# Editing a nanobody against a bacterial DUF2383 protein

The target is a bacterial DUF2383 domain-containing protein, possibly just one domain of it: MQTTDVSQLNSLLRGEMSAIETYRQALEKIGDEGGFGVEELRALQRDHRDAADALWHHIEQHGGEPSKGSGAWGTFAKAIEGTAKLFGDTAALKALKEGEEHGLKDYEDALGNSNLPADCIALIRSLSSRQREHILALDRLMERLPAPAAR

The starting binder is a nanobody: QVQLVESGGGLVQAGDSLRLSCAASGRTDDIFKMAWFRQAPGKEREFVAAIRWRFGTTYYADSVRGRFTISKDNAKNTVNLRMNSLKSEDTAIYYCAADTEFDGDGVDEESKYDYWGQGTQVTVSS

Co-folded model of the target and the binder:
């Protein structure tokens, strides 16, 4: 009898943990500017927290040990910190979208893993769908960005 | 953004049972886990029990395992601690804590909880 290999779930979890941090940095940068987009970005961050929570649970249910190590979003988090200081909110939103697109690819790759249990595949399918919704939401936000401040 | 209010503390005899409740209000849909910690006079605050909100997984300190039960009531946004077979060493102020930022490991670490109640006294006499 063999335990389920949940290493791919752990990889996805690390990605979600770094996404949570990436959204925290974006929210910090966009901050008090009239509150534009803050509620929407907090909702996206909450969705990543929900995804991490679900991945954590499924890893434990299959006898694995959840891992919070660096995820694929680490590059995008660094880009947001540097870019937001130099180029403002548009650059931060673009970096978030690129991170979401990267995460979506990771979920789509995981759907091809026939070694995962059915409940894990169902979770990954659901989370992949949420990633697609995040990309749409970020596109809508970028279309609504206010004009630069006059000064 | 989350407020926590403990209730149910009091004076009981060793061997008795007691039930603590923690009512959460505010942005409670952000809660990922809740826990009970306790602090006896002259000691550091210590972990008692935790529950993951969405999935219901429970965790216990070794000193209370088998005697205490943590549970939740989603309809009331409350977490309960049923304490059975109480001992004098269970005498402490019991604090409810909530994690809204998701920190999956370290359920027994104070730093992993961002909202705290004011505490409720439990005194167990011989």
């Amino acid at each position: 009898m063999q335990t389920t290999d949940v290493s791919q779930l752990n990889s996805l979890l690390r990605g979600e943990m770094s996404a949570i941090e990436t959204y925290r940095q974006a929210l910090e940068k966009i901050g008090d500017e009239g509150g534009f987009g803050v509620e929407e970005l907090r909702a996206l961050q909450r969705d990543h927290r929900d995804a991490a929570d679900a991945l954590w649970h499924h890893i434990e249910q299959h006898g694995g040990e959840p891992s919070k190590g660096s995820g694929a979003w680490g590059t995008f988090a660094k880009a947001i910190e540097g870019t937001a200081k130099l180029f403002g909110d548009t650059a931060a939103l673009k970096a978030l979208k690129e991170g979401e697109e990267h995460g979506l690819k990771d979920y789509e790759d995981a759907l091809g893993n026939s070694n995962l249990p059915a409940d894990c595949i169902a979770l990954i399918r659901s989370l992949s769908s949420r990633q697609r919704e995040h990309i749409l939401a970020l596109d809508r936000l970028m279309e609504r960005l206010p004009a630069p401040a006059a000064r | 953004q989350v407020q926590l209010v403990e209730s149910g503390g009091g004076l009981v005899q060793a061997g008795d049972s007691l039930r603590l409740s923690c009512a959460a209000s505010g942005r409670t849909d952000d809660i990922f886990k809740m826990a009970w910690f306790r602090q006896a006079p002259g000691k550091e605050r210590e972990f008692v029990a935790a529950i993951r909100w969405r999935f219901g997984t429970t965790y216990y300190a070794d000193s209370v395992r088998g005697r205490f039960t943590i549970s939740k009531d989603n309809a009331k946004n409350t977490v309960n601690l049923r304490m059975n077979s109480l001992k004098s060493e269970d005498t402490a102020i019991y604090y409810c804590a909530a994690d809204t930022e998701f920190d999956g490991d370290g359920v027994d670490e104070e730093s992993k909880y961002d909202y705290w109640g004011q505490g409720t006294q439990v005194t167990v006499s011989s």

The site is mostly helical. One stretch of the target carries R46, R49, D50, D53, W56, H57 and E60, with the nonpolar L13, M17 and I20 nearby and a loop at P66 to K68. Numbering runs sequentially along each chain, without an antibody scheme.

All structures and binding effects here are computed, not measured. Each step edits the best design so far, called the incumbent, and is compared with it.

## 1. What do two tyrosines do in CDR2?

The edits are R to Y at position 52 and F to Y at position 55. Binder R52 grazes target D53, W56 and E60, while F55 rests on target D53, A54 and H57.

Predicted affinity decreases sharply, and no reliable pose emerges. Removing a positive charge beside two acids may be costly.

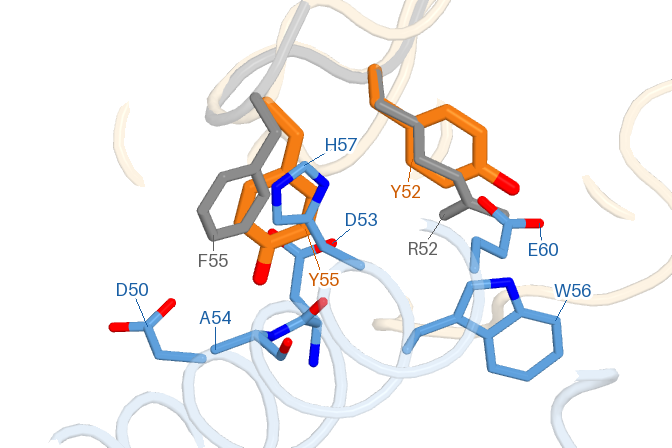
Binder Y52 and Y55 overlaid on the earlier pose near target D53, H57 and E60, with old side chains gray, new ones orange and target residues blue. Dashes in these pictures mark polar contacts in a single prediction; the description keeps to bonds found in a majority of the models.

## 2. How does one edit in each loop fare?

This step makes F to V at position 32, F to Y at position 55 and G to K at position 104. F32 lies against target R49 and D53, F55 against D53, A54 and H57, and G104 skims W56 and K68.

The variant comes out far behind in the prediction, with no convincing placement. Valine offers less surface than phenylalanine, and the lysine might repel target K68.

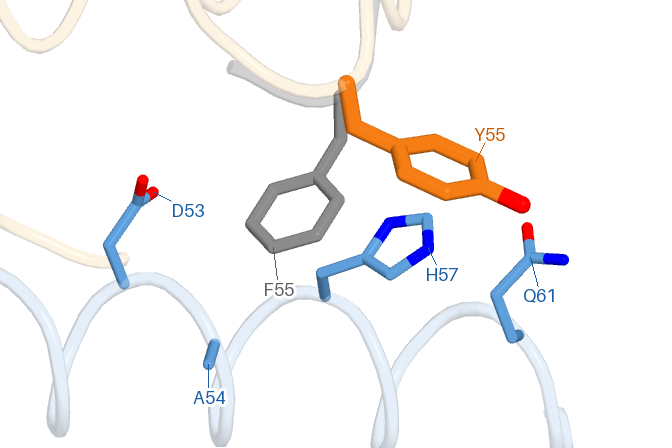
F to Y at position 55, overlaid on the earlier pose beside target D53, A54 and H57.

## 3. What about glutamine at two light contacts?

The edits are R to Q at position 54 and T to Q at position 100. The arginine brushes target D50, D53 and A54, and the threonine brushes R49.

The pair scores far below the incumbent, and its pose is uncertain. Even with little contact, binder R54 may supply useful charge near the acids.

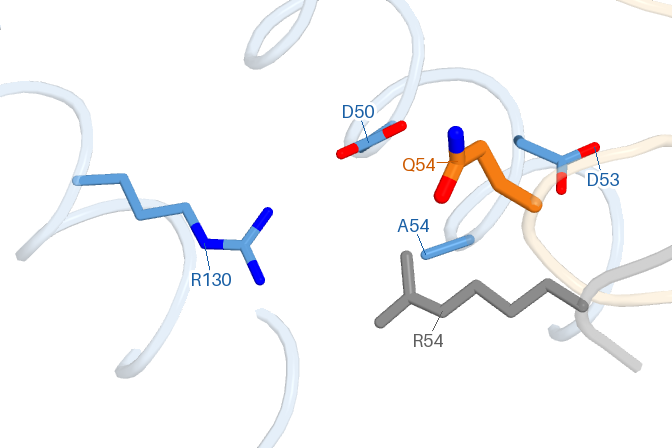
R to Q at position 54, with target D50, D53 and A54.

## 4. What happens with smaller side chains near target E60?

Here come R to K at position 52 and Y to V at position 59. Binder R52 lightly meets target D53, W56 and E60, and Y59 hydrogen-bonds to E60.

Predicted affinity decreases steeply. Neither new residue holds E60, and binder F32 and E101 lose contacts with target R49. Binder D29, D30 and F102 gain contacts, which apparently do not compensate.

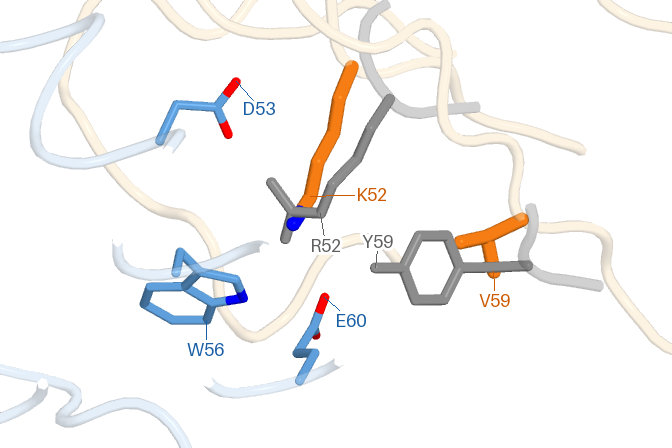
Binder K52 and V59 with target D53, W56 and E60.

## 5. How do a new charge and a new ring fare?

The edits are F to R at position 55, which covers target D53, A54 and H57, and D to Y at position 103, which grazes target K68.

The design comes out far behind in the prediction and lacks a dependable pose. Arginine may be a poor substitute for a flat ring here.

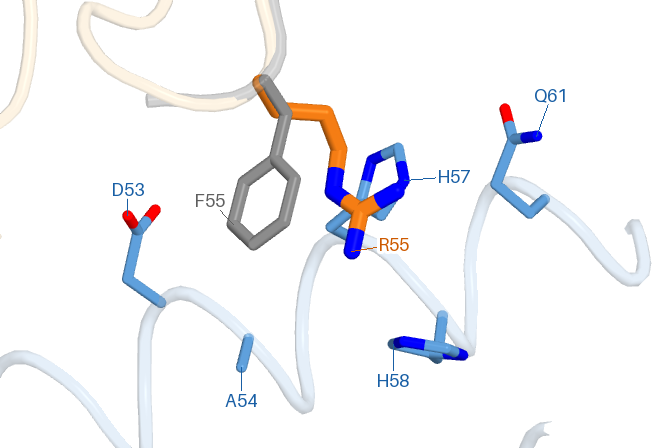
F to R at position 55, overlaid on the earlier pose near target D53, A54 and H57.

## 6. What do leucine and asparagine do beside target R49?

This step makes F to L at position 32 and T to N at position 100. F32 presses on target R49 and D53, while T100 only skims R49.

It scores far below the incumbent. L32 keeps R49 but loses D53. N100 gains a backbone hydrogen bond to R49 as binder E101 loses one, and F102 picks up target I20. The smaller footprint at 32 may contribute.

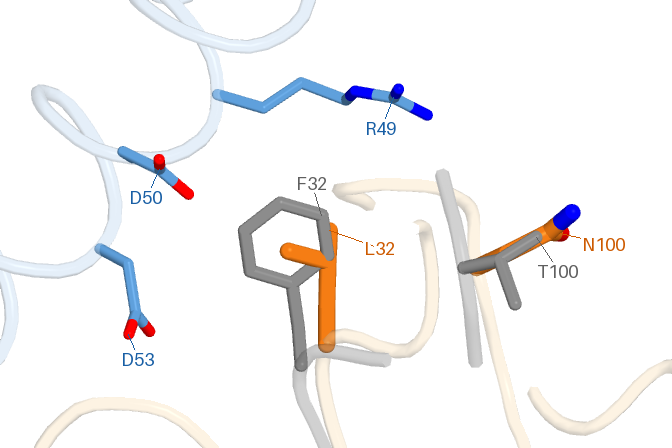
Binder L32 and N100 with target R49, D50 and D53.

## 7. What if position 52 has no side chain?

R to G at position 52 accompanies F to Y at position 55. The arginine grazes target D53, W56 and E60, and the phenylalanine sits on D53, A54 and H57.

Predicted affinity decreases. Y55 keeps the same partners, while G52 has no lasting contact, making the missing arginine the likelier cause. Binder G104 gains a backbone hydrogen bond to target W56, and E101 loses its bond to R49.

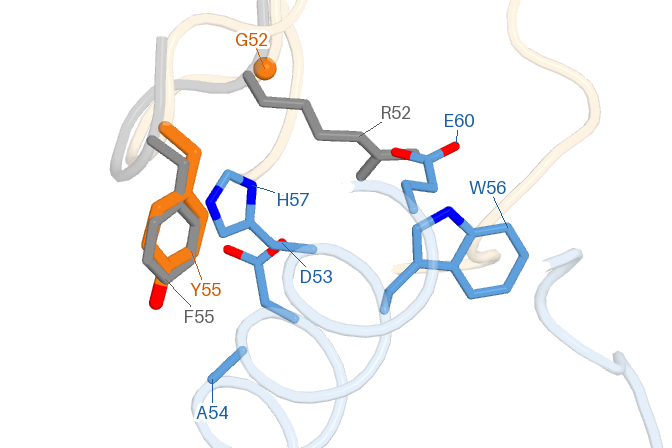
Binder G52 and Y55 with target D53, W56, H57 and E60.

## 8. What follows from adding a hydroxyl and removing a charge?

The edits are F to Y at position 32 and E to Q at position 101. F32 lies on target R49 and D53, and E101 makes a backbone hydrogen bond with R49.

The variant comes out ahead in the prediction, and both edits carry forward. Y32 preserves the packing and also reaches target D50, hydrogen-bonding to it. Q101 keeps the backbone bond and adds another to R49. Both plausibly help by adding polar contacts without sacrificing old ones.

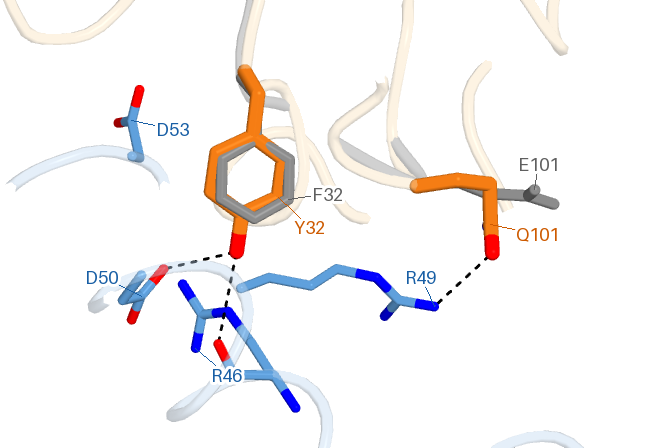
Binder Y32 and Q101 with target R49, D50 and D53.

## 9. What happens when leucine replaces a salt bridge?

This step makes D to L at position 105 and G to Q at position 106. D105 touches target W56 and pairs with K68. G106 has no regular partner.

Predicted affinity increases, giving a new incumbent with both edits. L105 nestles against target L13, M17, W56 and P66, and Q106 lies along K68. Binder V107 reaches W56 and R52 now bonds to target D53, though binder R54 loses packing on D50. Covering this nonpolar patch probably outweighs the lost ion pair.

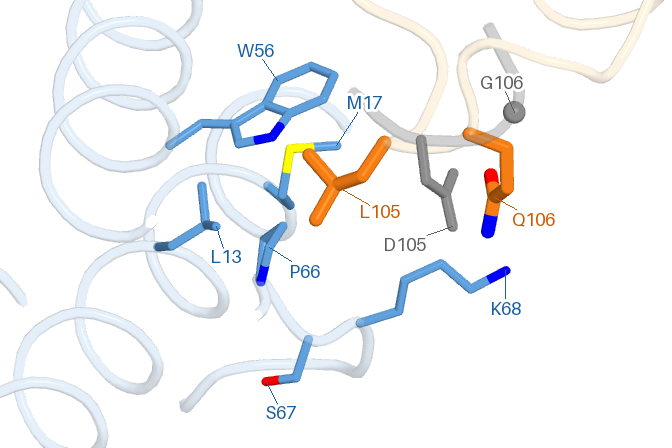
Binder L105 and Q106 with target L13, M17, W56, P66 and K68.

## 10. How does a more acidic CDR3 fare?

The edits are G to E at position 104, L to D at position 105 and Q to G at position 106. G104 skims target M17 and W56, L105 covers L13, M17, W56 and P66, and Q106 meets K68.

The result scores far below the incumbent. E104 lies on M17 and W56, D105 turns to target K68 and G69, and G106 and V107 lose contact. Trading leucine for a carboxylate on the nonpolar patch is likely unfavorable.

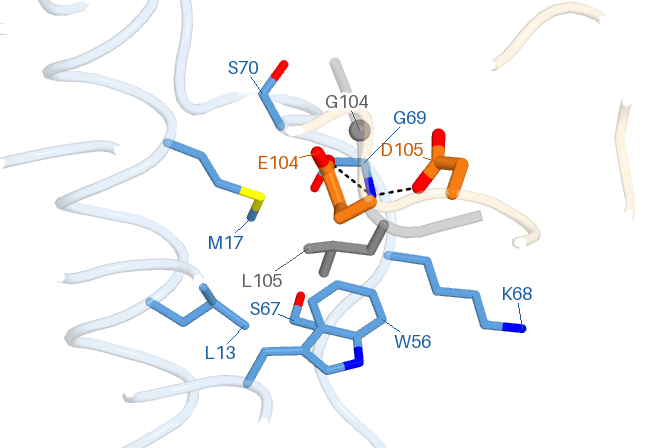
Binder E104 and D105 with target M17, W56, K68 and G69.

## 11. Can tyrosines stand in for the CDR2 arginines?

R to Y at positions 52 and 54 joins Q to D at position 101. Binder R52 now forms salt bridges with target D53 and E60 and leans on W56, R54 pairs with D50, and Q101 hydrogen-bonds to R49.

Predicted affinity decreases heavily, with no trustworthy pose. Tyrosine cannot form those salt bridges, a likely cause.

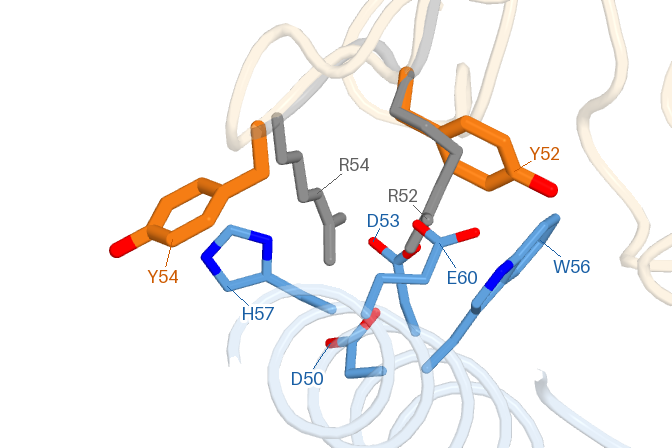
Binder Y52 and Y54 overlaid on the earlier pose near target D50, D53 and E60.

## 12. What if the arginine moves to another loop?

The edits are R to L at position 52, which bridges target D53 and E60, and T to R at position 100, which brushes target R49.

The variant comes out far behind in the prediction and finds no clear pose. Leucine cannot pair with the acids, and the new arginine may repel R49.

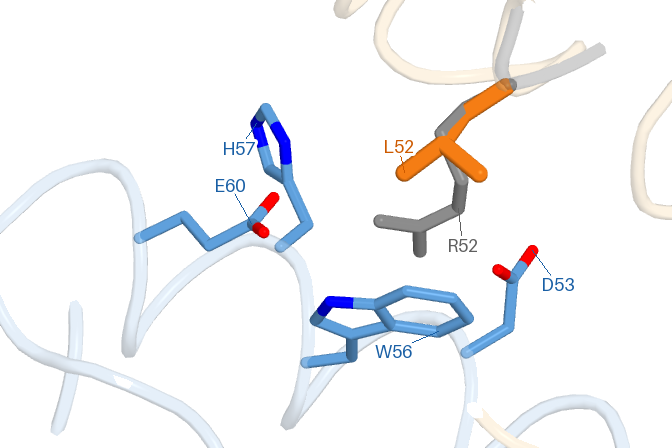
R to L at position 52, overlaid on the earlier pose near target D53, W56 and E60.

## 13. How do flexible polar residues fare around target R49?

This step makes Y to Q at position 32 and T to E at position 100. Y32 spans target R49, D50 and D53 and hydrogen-bonds to D50. T100 grazes R49.

It scores far below the incumbent, without a credible pose. Glutamate could in principle pair with R49, but losing the ring at 32 may matter more.

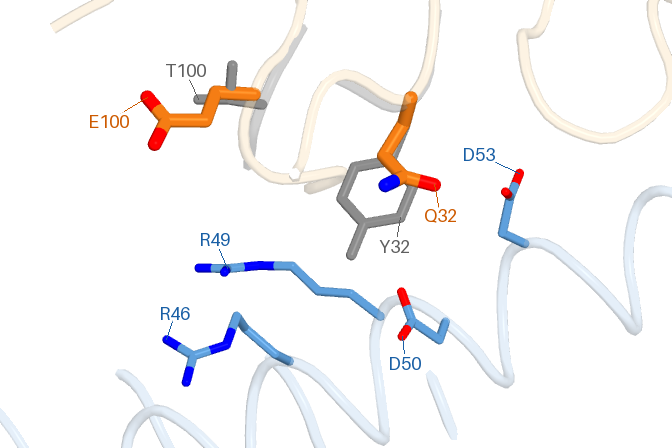
Binder Q32 and E100 overlaid on the earlier pose near target R49, D50 and D53.

## 14. What do like-for-like edits do in CDR2?

The edits are R to K at position 52, which bridges target D53 and E60, and F to L at position 55, which covers target D53, A54 and H57.

Predicted affinity decreases greatly, and the placement is unresolved. Charge and greasiness are preserved, so arginine's forked tip or the ring's shape may count.

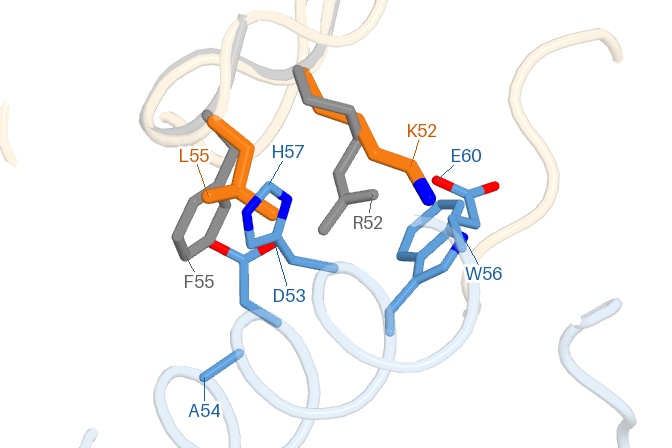
Binder K52 and L55 overlaid on the earlier pose near target D53, H57 and E60.

## 15. What about two new rings and a valine?

This step makes F to Y at position 55, D to F at position 103 and L to V at position 105. F55 rests on target D53, A54 and H57, D103 has no stable contact, and L105 covers target L13, M17, W56 and P66.

The design scores above the incumbent, and all three edits stay. Y55 keeps its partners, F103 grazes M17, and V105 meets W56, P66 and K68. Binder Y32 gains a hydrogen bond to target R49, while Q101 loses both of its own. These contacts do not clearly explain the gain.

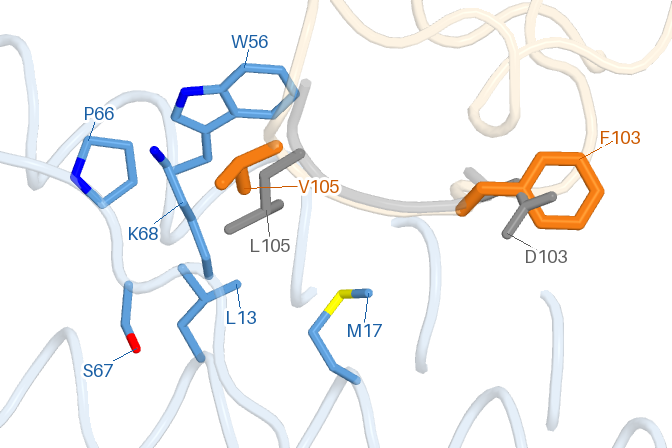
Binder F103 and V105 with target M17, W56, P66 and K68.

## 16. What if ring and charge trade places?

The edits are R to Y at position 54, Y to R at position 55 and G to Y at position 104. Binder R54 pairs with target D50 and D53, Y55 covers D53, A54 and H57, and G104 skims M17 and W56.

The variant comes out far behind in the prediction, with no reliable pose. Charge and ring may each need their own spot, though bulk at 104 could also interfere.

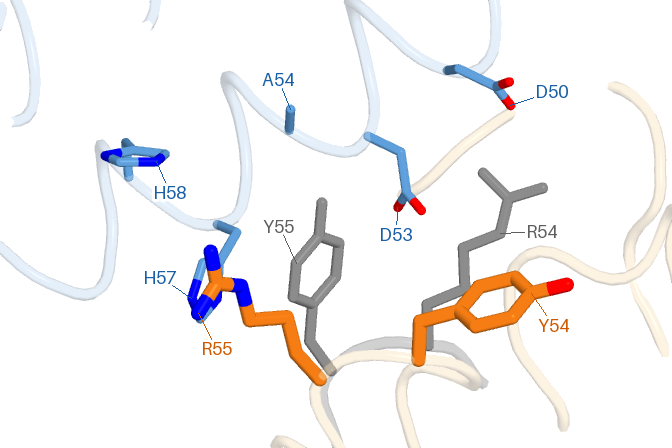
Binder Y54 and R55 overlaid on the earlier pose near target D50, D53 and H57.

## What does this target want?

The best design comes from step 15 and carries Y32, Y55, Q101, F103, V105 and Q106: QVQLVESGGGLVQAGDSLRLSCAASGRTDDIYKMAWFRQAPGKEREFVAAIRWRYGTTYYADSVRGRFTISKDNAKNTVNLRMNSLKSEDTAIYYCAADTQFFGVQVDEESKYDYWGQGTQVTVSS

Its modelled interface is confident, and its predicted affinity is far above the starting design's.

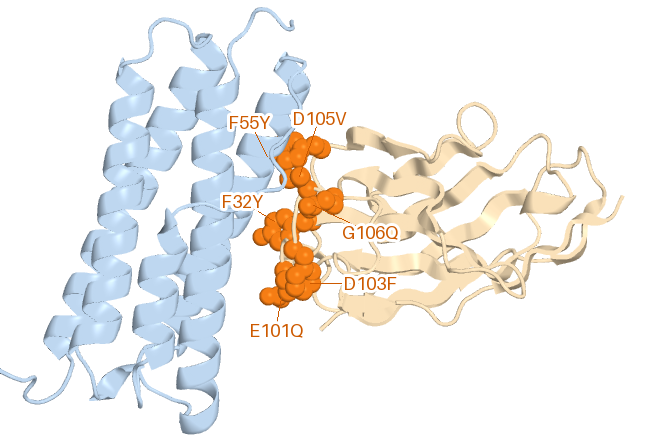
The final complex, with the target pale blue, the binder pale orange and side chains that differ from the start as orange spheres.

Since edits always came in groups, single-position lessons are inferences. The predictions favor arginines at binder positions 52 and 54, facing target D50, D53 and E60. They favor rings along the same helix: tyrosine at 32 for R49 and D50, tyrosine or phenylalanine at 55 over A54 and H57, and tyrosine at 59 for E60.

In CDR3, they favor nonpolar cover around target W56. Binder F102, never edited, reaches from M17 and I20 to W56, joined there by leucine or valine at 105 and by V107, while Q106 lies against target K68.

The predictions argue against replacing either arginine, losing the ring at 32 or 55, or returning an acid to 105. Every variant that changes binder T100 or G104 also falls far behind in predicted affinity, so both are best left alone on present evidence.